Engineer: The target is a DUF424 domain-containing protein from Candidatus Woesearchaeota, or possibly one domain of it: MIAKQHKTENGTVLAVVDEKLAGKKFEEGRLQLDLSADFYNGEKVSEEELLQLMKSAYIINITGKKSVEIAIRNNFIEKDAIIVIAGIPHAQCVILRSESFYTRRL

The starting design is a 70-residue minibinder: MRVEFELGGVKVILEKREDTDEWDFYYTDDDDEFYAVVSTKEAKIIAKSFGQAMRKEDKEKLEEFLKKLQ

A model of the two together, with the target as the first chain:
């Protein structure tokens, strides 16, 4: 998996993409998915390294079957947050850290 | 200056405050809402993140928004 940390004043925005999808662009109907942007141009990481990065992120942007399955399996994102574009699963979410991973904010 | 993204039940608004380097960042999904004040630098990162998967017509709006922040 390829991951890039974007550090900000409020926390880290984490970009994650499957290796075989990195650098590619996809379109389906009126939707597009652009994985060629510098936003995703990070470094190869192991599953263990990815999990550590997700623990410190306040926004996760994640694309690809492998990467998304890891995030779901470890309870960083929920299945109903996933959208599919050209057969590729993608999700983005804000991670609330004040309590638990499932912190509700209304 | 304001930009809005909506896709897959997620809505994001970035709205610049007058005469400051501060932005109101609003995030909503089906279950949760989140709000923060962010700098222009952080607002650009947020816009790039949420703008990677969007309707084709919204891509032009994002590019125009990012141009204005250069």

Where does it sit?

Analyst: Mainly on the target's strands, with its first helix near target Thr8, Phe39 and Gln92. Every structure and binding effect here comes from computation rather than experiment.

Engineer: Do F5L and A36G make a better binder?

Analyst: No, the prediction is on par. Binder position 5 has no lasting contact either way. Gly36 grazes target Phe101, which alanine does not, while contacts with target Asn10, Tyr58 and Cys93 disappear. The starting design stays.

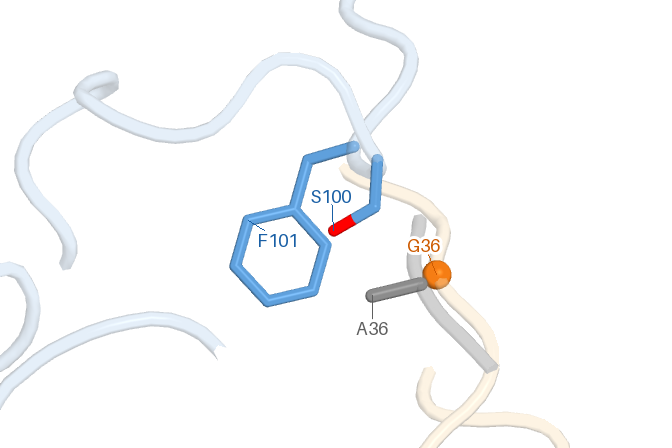
A36G near target Ser100 and Phe101, with the old side chain gray, the new orange and target residues blue. Here and below, any dashes link polar atoms that lie close in one sampled model; some don't hold up in repeat predictions, and the text doesn't count them.

Engineer: Are D31Y, F34V and M54I an upgrade?

Analyst: Yes, a predicted upgrade, and they carry forward. Binder loop residue Asp31 sits near the acidic target Glu78 and Asp80; tyrosine removes that like charge and hydrogen-bonds to Asp80. Binder Val34 keeps target Leu96 but trades Tyr58 and Val94 for Phe101. Binder Ile54 retains methionine's backbone bond. New backbone pairing with target Tyr102, Arg104 and Leu106 may explain the gain, though no single edit can be credited.

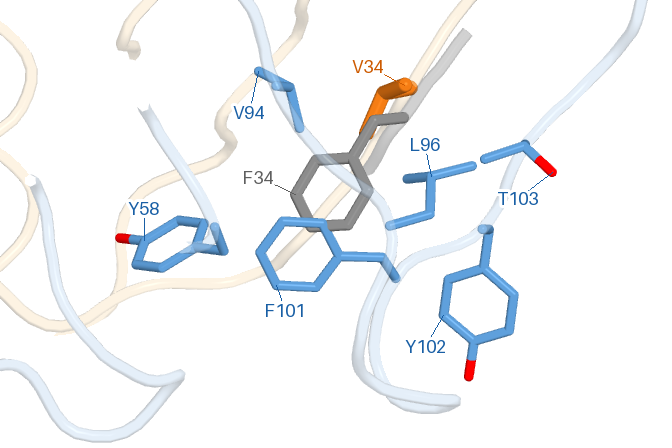
F34V among target Tyr58, Val94, Leu96 and Phe101.

Engineer: Does the reversal Y31D bind less or more avidly?

Analyst: About equally, as modelled, so tyrosine stays. Aspartate loses the hydrogen bond to target Asp80 but keeps the backbone pairing with Leu106, suggesting that the backbone matters more here.

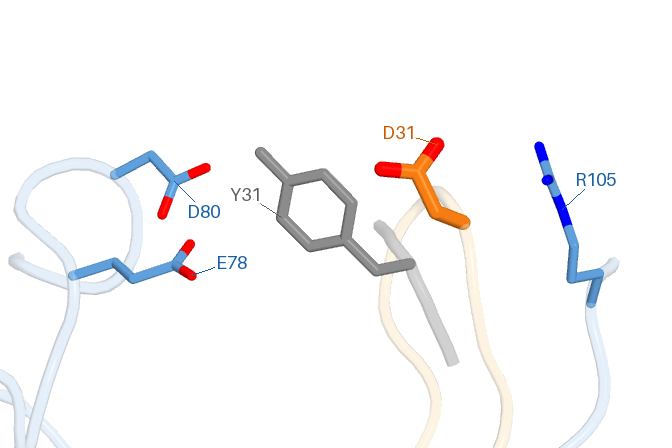
Y31D near target Glu78, Asp80 and Arg105.

Engineer: What is the verdict on S49N with E57D?

Analyst: Unfavourable; predicted binding goes down. Binder Ser49, in the first helix, hydrogen-bonds to target Asn61 and Gln92. The larger asparagine reaches target Val13 but loses Gln92. Binder Asp57, shorter than glutamate, loses the salt bridge to target Arg30. Either loss could be responsible.

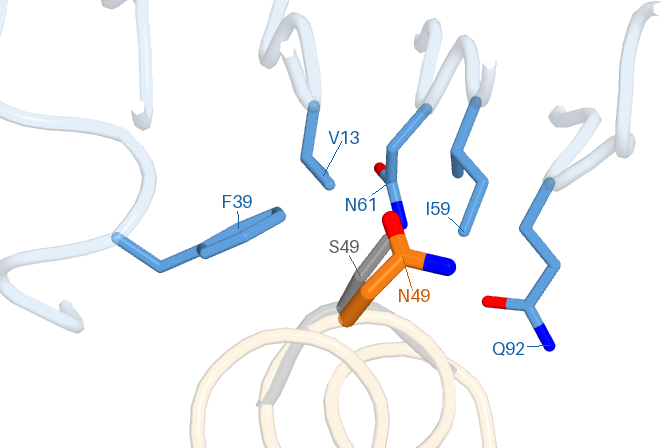
S49N among target Val13, Phe39, Asn61 and Gln92.

Engineer: True or false: D32Q with Q52S weakens binding.

Analyst: False, predicted binding strengthens, making this the best design so far. Binder position 32 exchanges a salt bridge with target Arg105 for a hydrogen bond to the Val94 backbone. Binder Ser52 gives up glutamine's packing against target Phe39, which binder Lys48 takes over, and adds hydrogen bonds to target Tyr40 and Asn61. A short hydroxyl seems to fit there, but the edits share the credit.

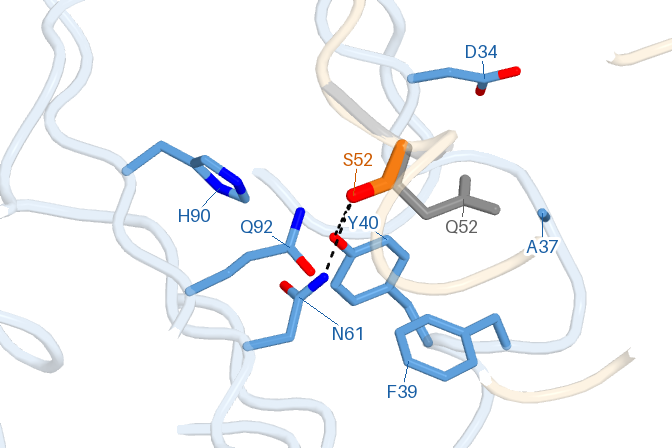
Q52S near target Asp34, Phe39, Tyr40 and Asn61.

Engineer: Should we expect improvement from A36G alone?

Analyst: Yes, improvement is expected, and the edit is kept. Glycine again only brushes target Phe101, but binder Val38 now packs against that ring, while binder Phe25 leaves target Ile59. Removing the methyl may let this strand settle closer. The earlier tie involved F5L and a different background.

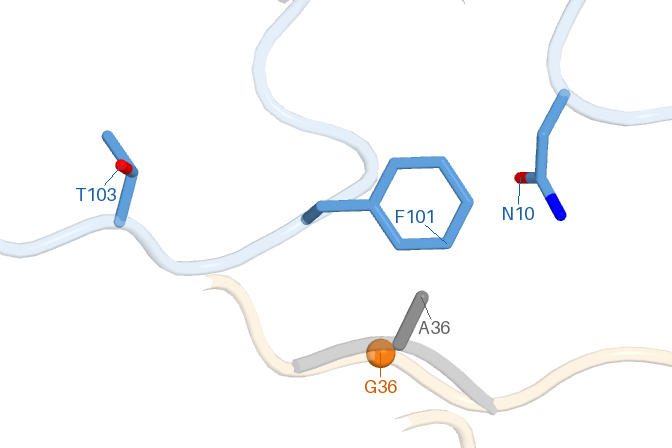
A36G near target Asn10, Phe101 and Thr103.

Engineer: Does K59L beat the best design so far?

Analyst: No, they are computed to be level. Binder Lys59, in the second helix, hydrogen-bonds to target Gln32 but sits near the positive Lys25. Leucine keeps the packing against Gln32 and sheds both bond and repulsion, which may cancel. Lysine stays.

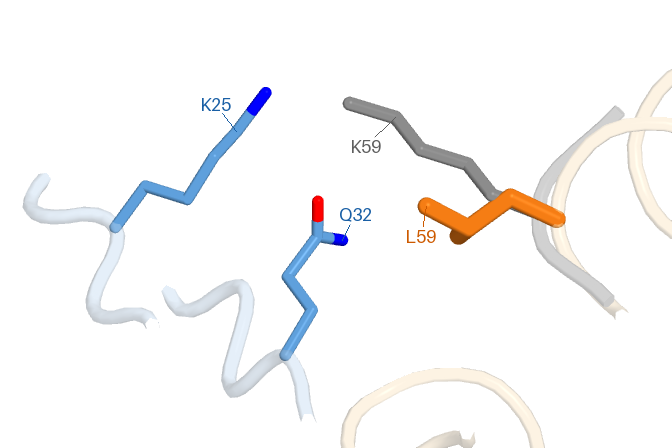
K59L beside target Lys25 and Gln32.

Engineer: Is K59L an upgrade with T20S and Q70N?

Analyst: No, more of a predicted sidegrade. Binder loop positions 20 and 70 make no sustained target contact before or after, and Leu59 behaves as it does alone.

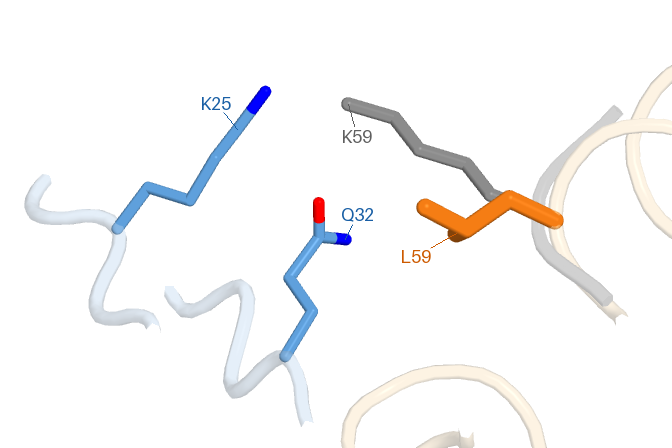
K59L with target Lys25 and Gln32.

Engineer: Does I46T with K59L bind less or more avidly?

Analyst: Far less avidly by prediction, and the model cannot place the binder reliably. Since K59L alone is neutral, suspicion falls on I46T. Binder Ile46 only skims target Tyr58 and Ile59, so contacts explain little; a smaller, polar threonine might unsettle the first helix's packing.

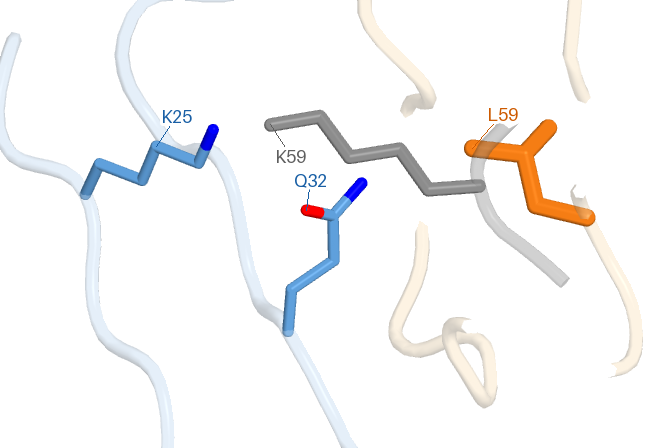
K59L near target Lys25 and Gln32.

Engineer: How do you judge E42Q?

Analyst: Strongly unfavourable; computed binding falls sharply. Binder Glu42, in the first helix, hydrogen-bonds to target Thr8, Asn10 and Tyr58. Glutamine packs against Thr8 and Glu9 but makes none of those bonds. The two are similar in size, so this spot probably needs the carboxylate, with both oxygens accepting hydrogen bonds.

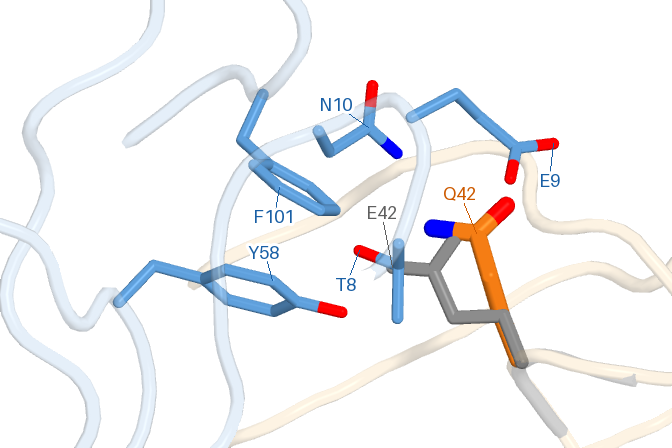
E42Q among target Thr8, Glu9, Asn10 and Tyr58.

Engineer: True or false: Y31D, Q32D and I54K together weaken binding.

Analyst: True, it is predicted to be much weaker. Binder Asp31 loses its contacts with target Asp80, and binder Asp32 loses glutamine's hydrogen bonds to target Val94 and Thr103. Binder Lys54 keeps the backbone bond to target Gln32, but binder Lys59 leaves that residue. Y31D alone was neutral earlier, which points toward the other edits or the combination.

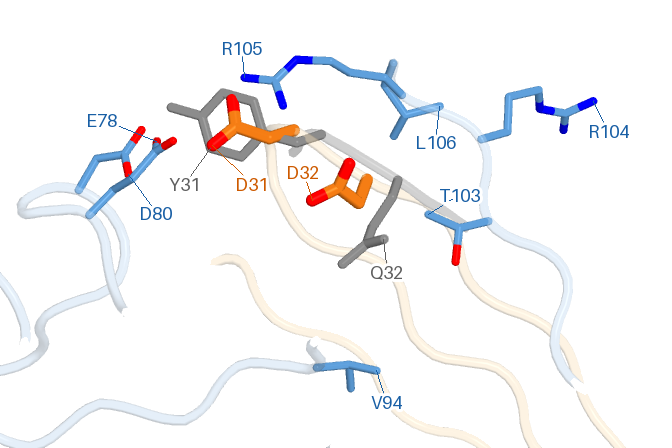
Y31D and Q32D near target Asp80, Val94, Thr103 and Leu106.

Engineer: Would K11R, R55L and K59L improve things?

Analyst: No, expect no meaningful change. Binder position 11 stays off the interface, and Leu59 again rests against target Gln32. Binder Leu55 packs against target Arg30 and Leu31, which arginine hardly reaches, without evident benefit.

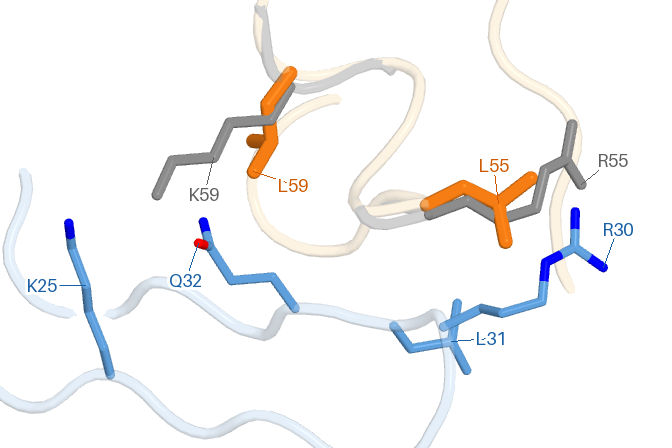
K59L and R55L near target Lys25, Arg30, Leu31 and Gln32.

Engineer: Is the K56R version a better binder?

Analyst: No, it is modelled as on par. In the binder's second helix, arginine preserves lysine's salt bridge to target Glu27 and its bonds to the Gly29 and Arg30 backbone, losing only the Leu31 packing. Either long, positive side chain seems to serve.

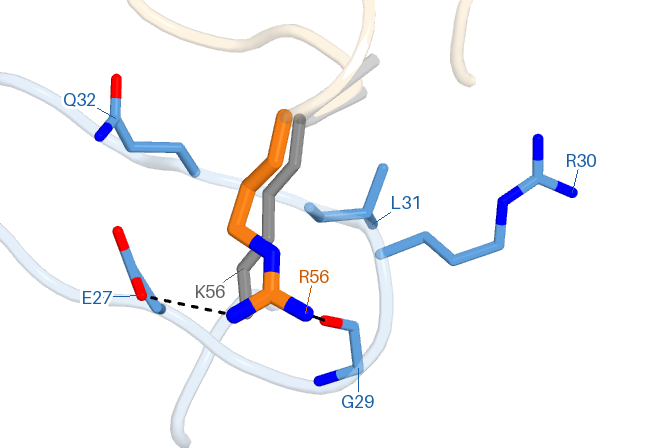
K56R beside target Glu27, Gly29, Arg30 and Leu31.

Engineer: Is I45H an upgrade?

Analyst: No, a predicted downgrade. Binder Ile45, in the first helix, lies against target His6 and Val13; histidine keeps only His6. A flat, polar ring probably covers the valine poorly, and new binder contacts with target Ile59 do not compensate.

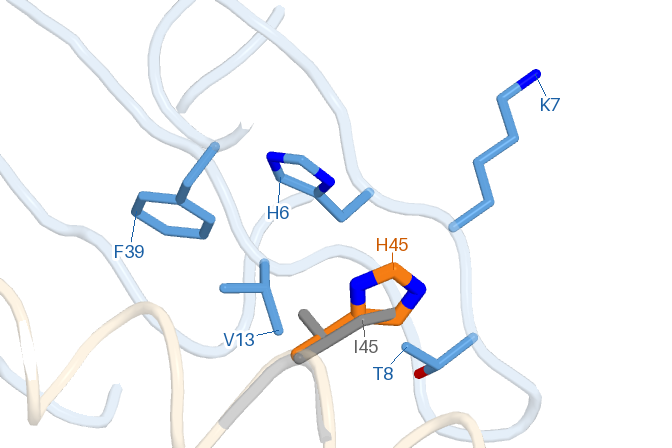
I45H near target His6, Thr8 and Val13.

Engineer: Does D30K bind less or more avidly?

Analyst: Equally avidly, in the prediction. Binder loop residue Asp30 just grazes target Leu106. Lysine also approaches target Asp80 but forms no salt bridge, which may be why reversing the charge gains nothing.

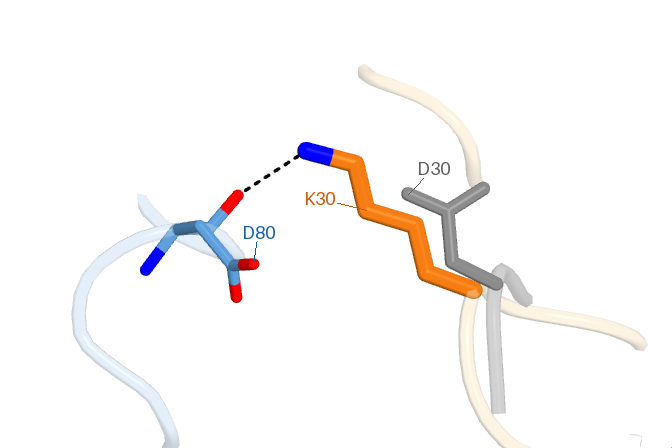
D30K near target Asp80.

Engineer: What is your verdict on E42L with S49W?

Analyst: Very unfavourable; predicted binding drops steeply. Binder Leu42 keeps the packing against target Thr8 and Asn10 but cannot make glutamate's hydrogen bonds. Binder Trp49 adds packing, including target Ile59 and Cys93, and a bond to the Ile60 backbone, but loses serine's side-chain bonds to Asn61 and Gln92. Given E42Q, losing the carboxylate could suffice, so tryptophan's share is unclear.

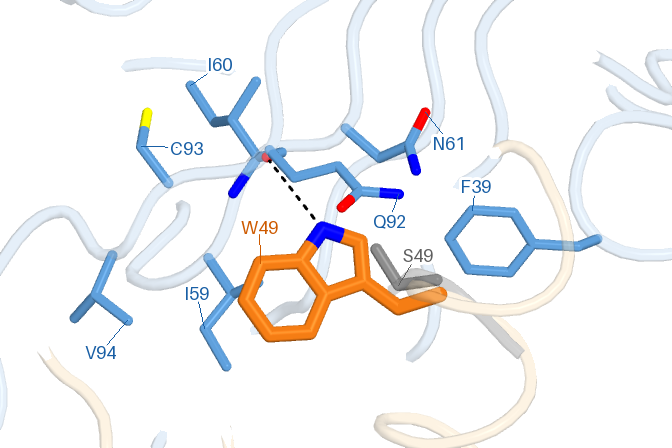
S49W among target Phe39, Ile59, Asn61, Gln92 and Cys93.

Engineer: True or false: V10I with R55L weakens binding.

Analyst: False; computed binding barely shifts. Binder position 10 only brushes target Gln92 with either residue. Binder Leu55 again packs against target Arg30 and Leu31, while binder Lys56 loses Leu31, perhaps an even trade.

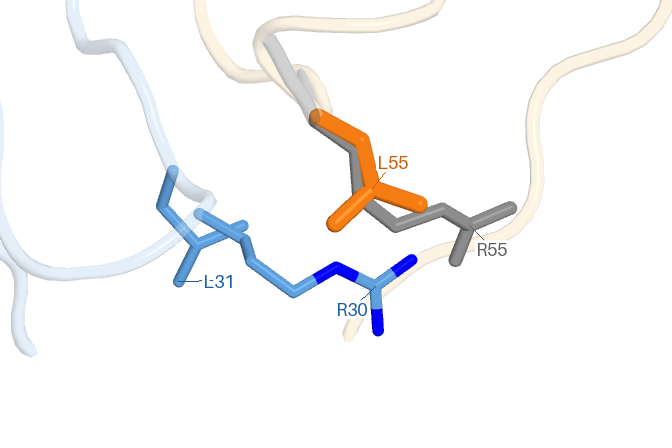
R55L beside target Arg30 and Leu31.

Engineer: Should Y35W bring an improvement?

Analyst: No, little change is expected. Binder position 35 pairs with target Tyr102 through its backbone either way. Tryptophan adds packing against that residue, but the larger ring apparently contributes little.

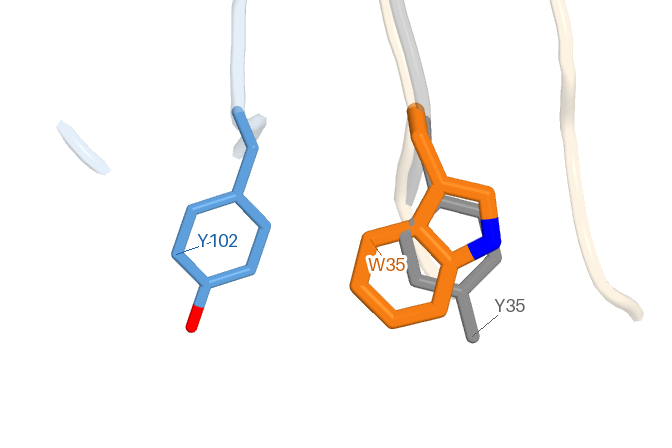
Y35W beside target Tyr102.

Engineer: Which design is best overall?

Analyst: The one carrying D31Y, D32Q, F34V, A36G, Q52S and M54I. It is predicted to bind far better than the start, with a confidently modelled interface: MRVEFELGGVKVILEKREDTDEWDFYYTDDYQEVYGVVSTKEAKIIAKSFGSAIRKEDKEKLEEFLKKLQ

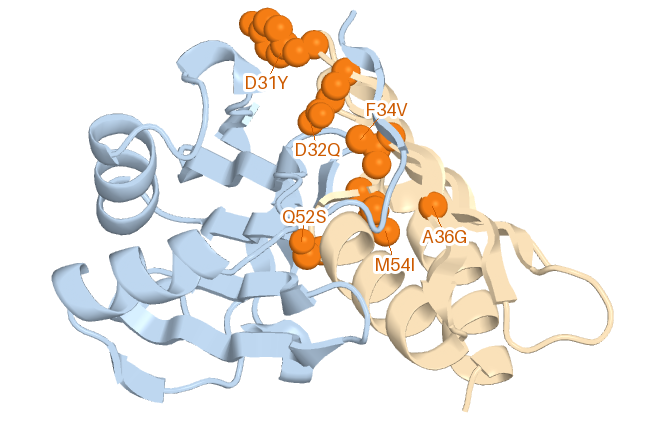
The final complex, with the target pale blue, the binder pale orange and side chains that differ from the start as orange spheres.

Engineer: What does this target want from a binder?

Analyst: The predictions favour a first helix with a carboxylate at binder position 42 for target Thr8, Asn10 and Tyr58, and branched hydrophobic side chains at 45 and probably 46. Serines at 49 and 52 suit the polar patch around target Asn61, though that evidence comes from combined edits.

They also favour backbone pairing from binder positions 31, 33 and 35 to the target's tail. Gln32 supplies hydrogen bonds there, and Gly36 accompanies the packing of Val34 and Val38 against target Phe101. The best design also pairs a positive binder residue 56 with target Glu27, and binder Glu57 with target Arg30.

Avoid removing the carboxylate at 42 or putting polar residues at 45 and 46, and be wary of enlarging 49 or combining Asp31, Asp32 and Lys54. Extra packing at 35 or 55, or leucine at 59, brings no predicted gain.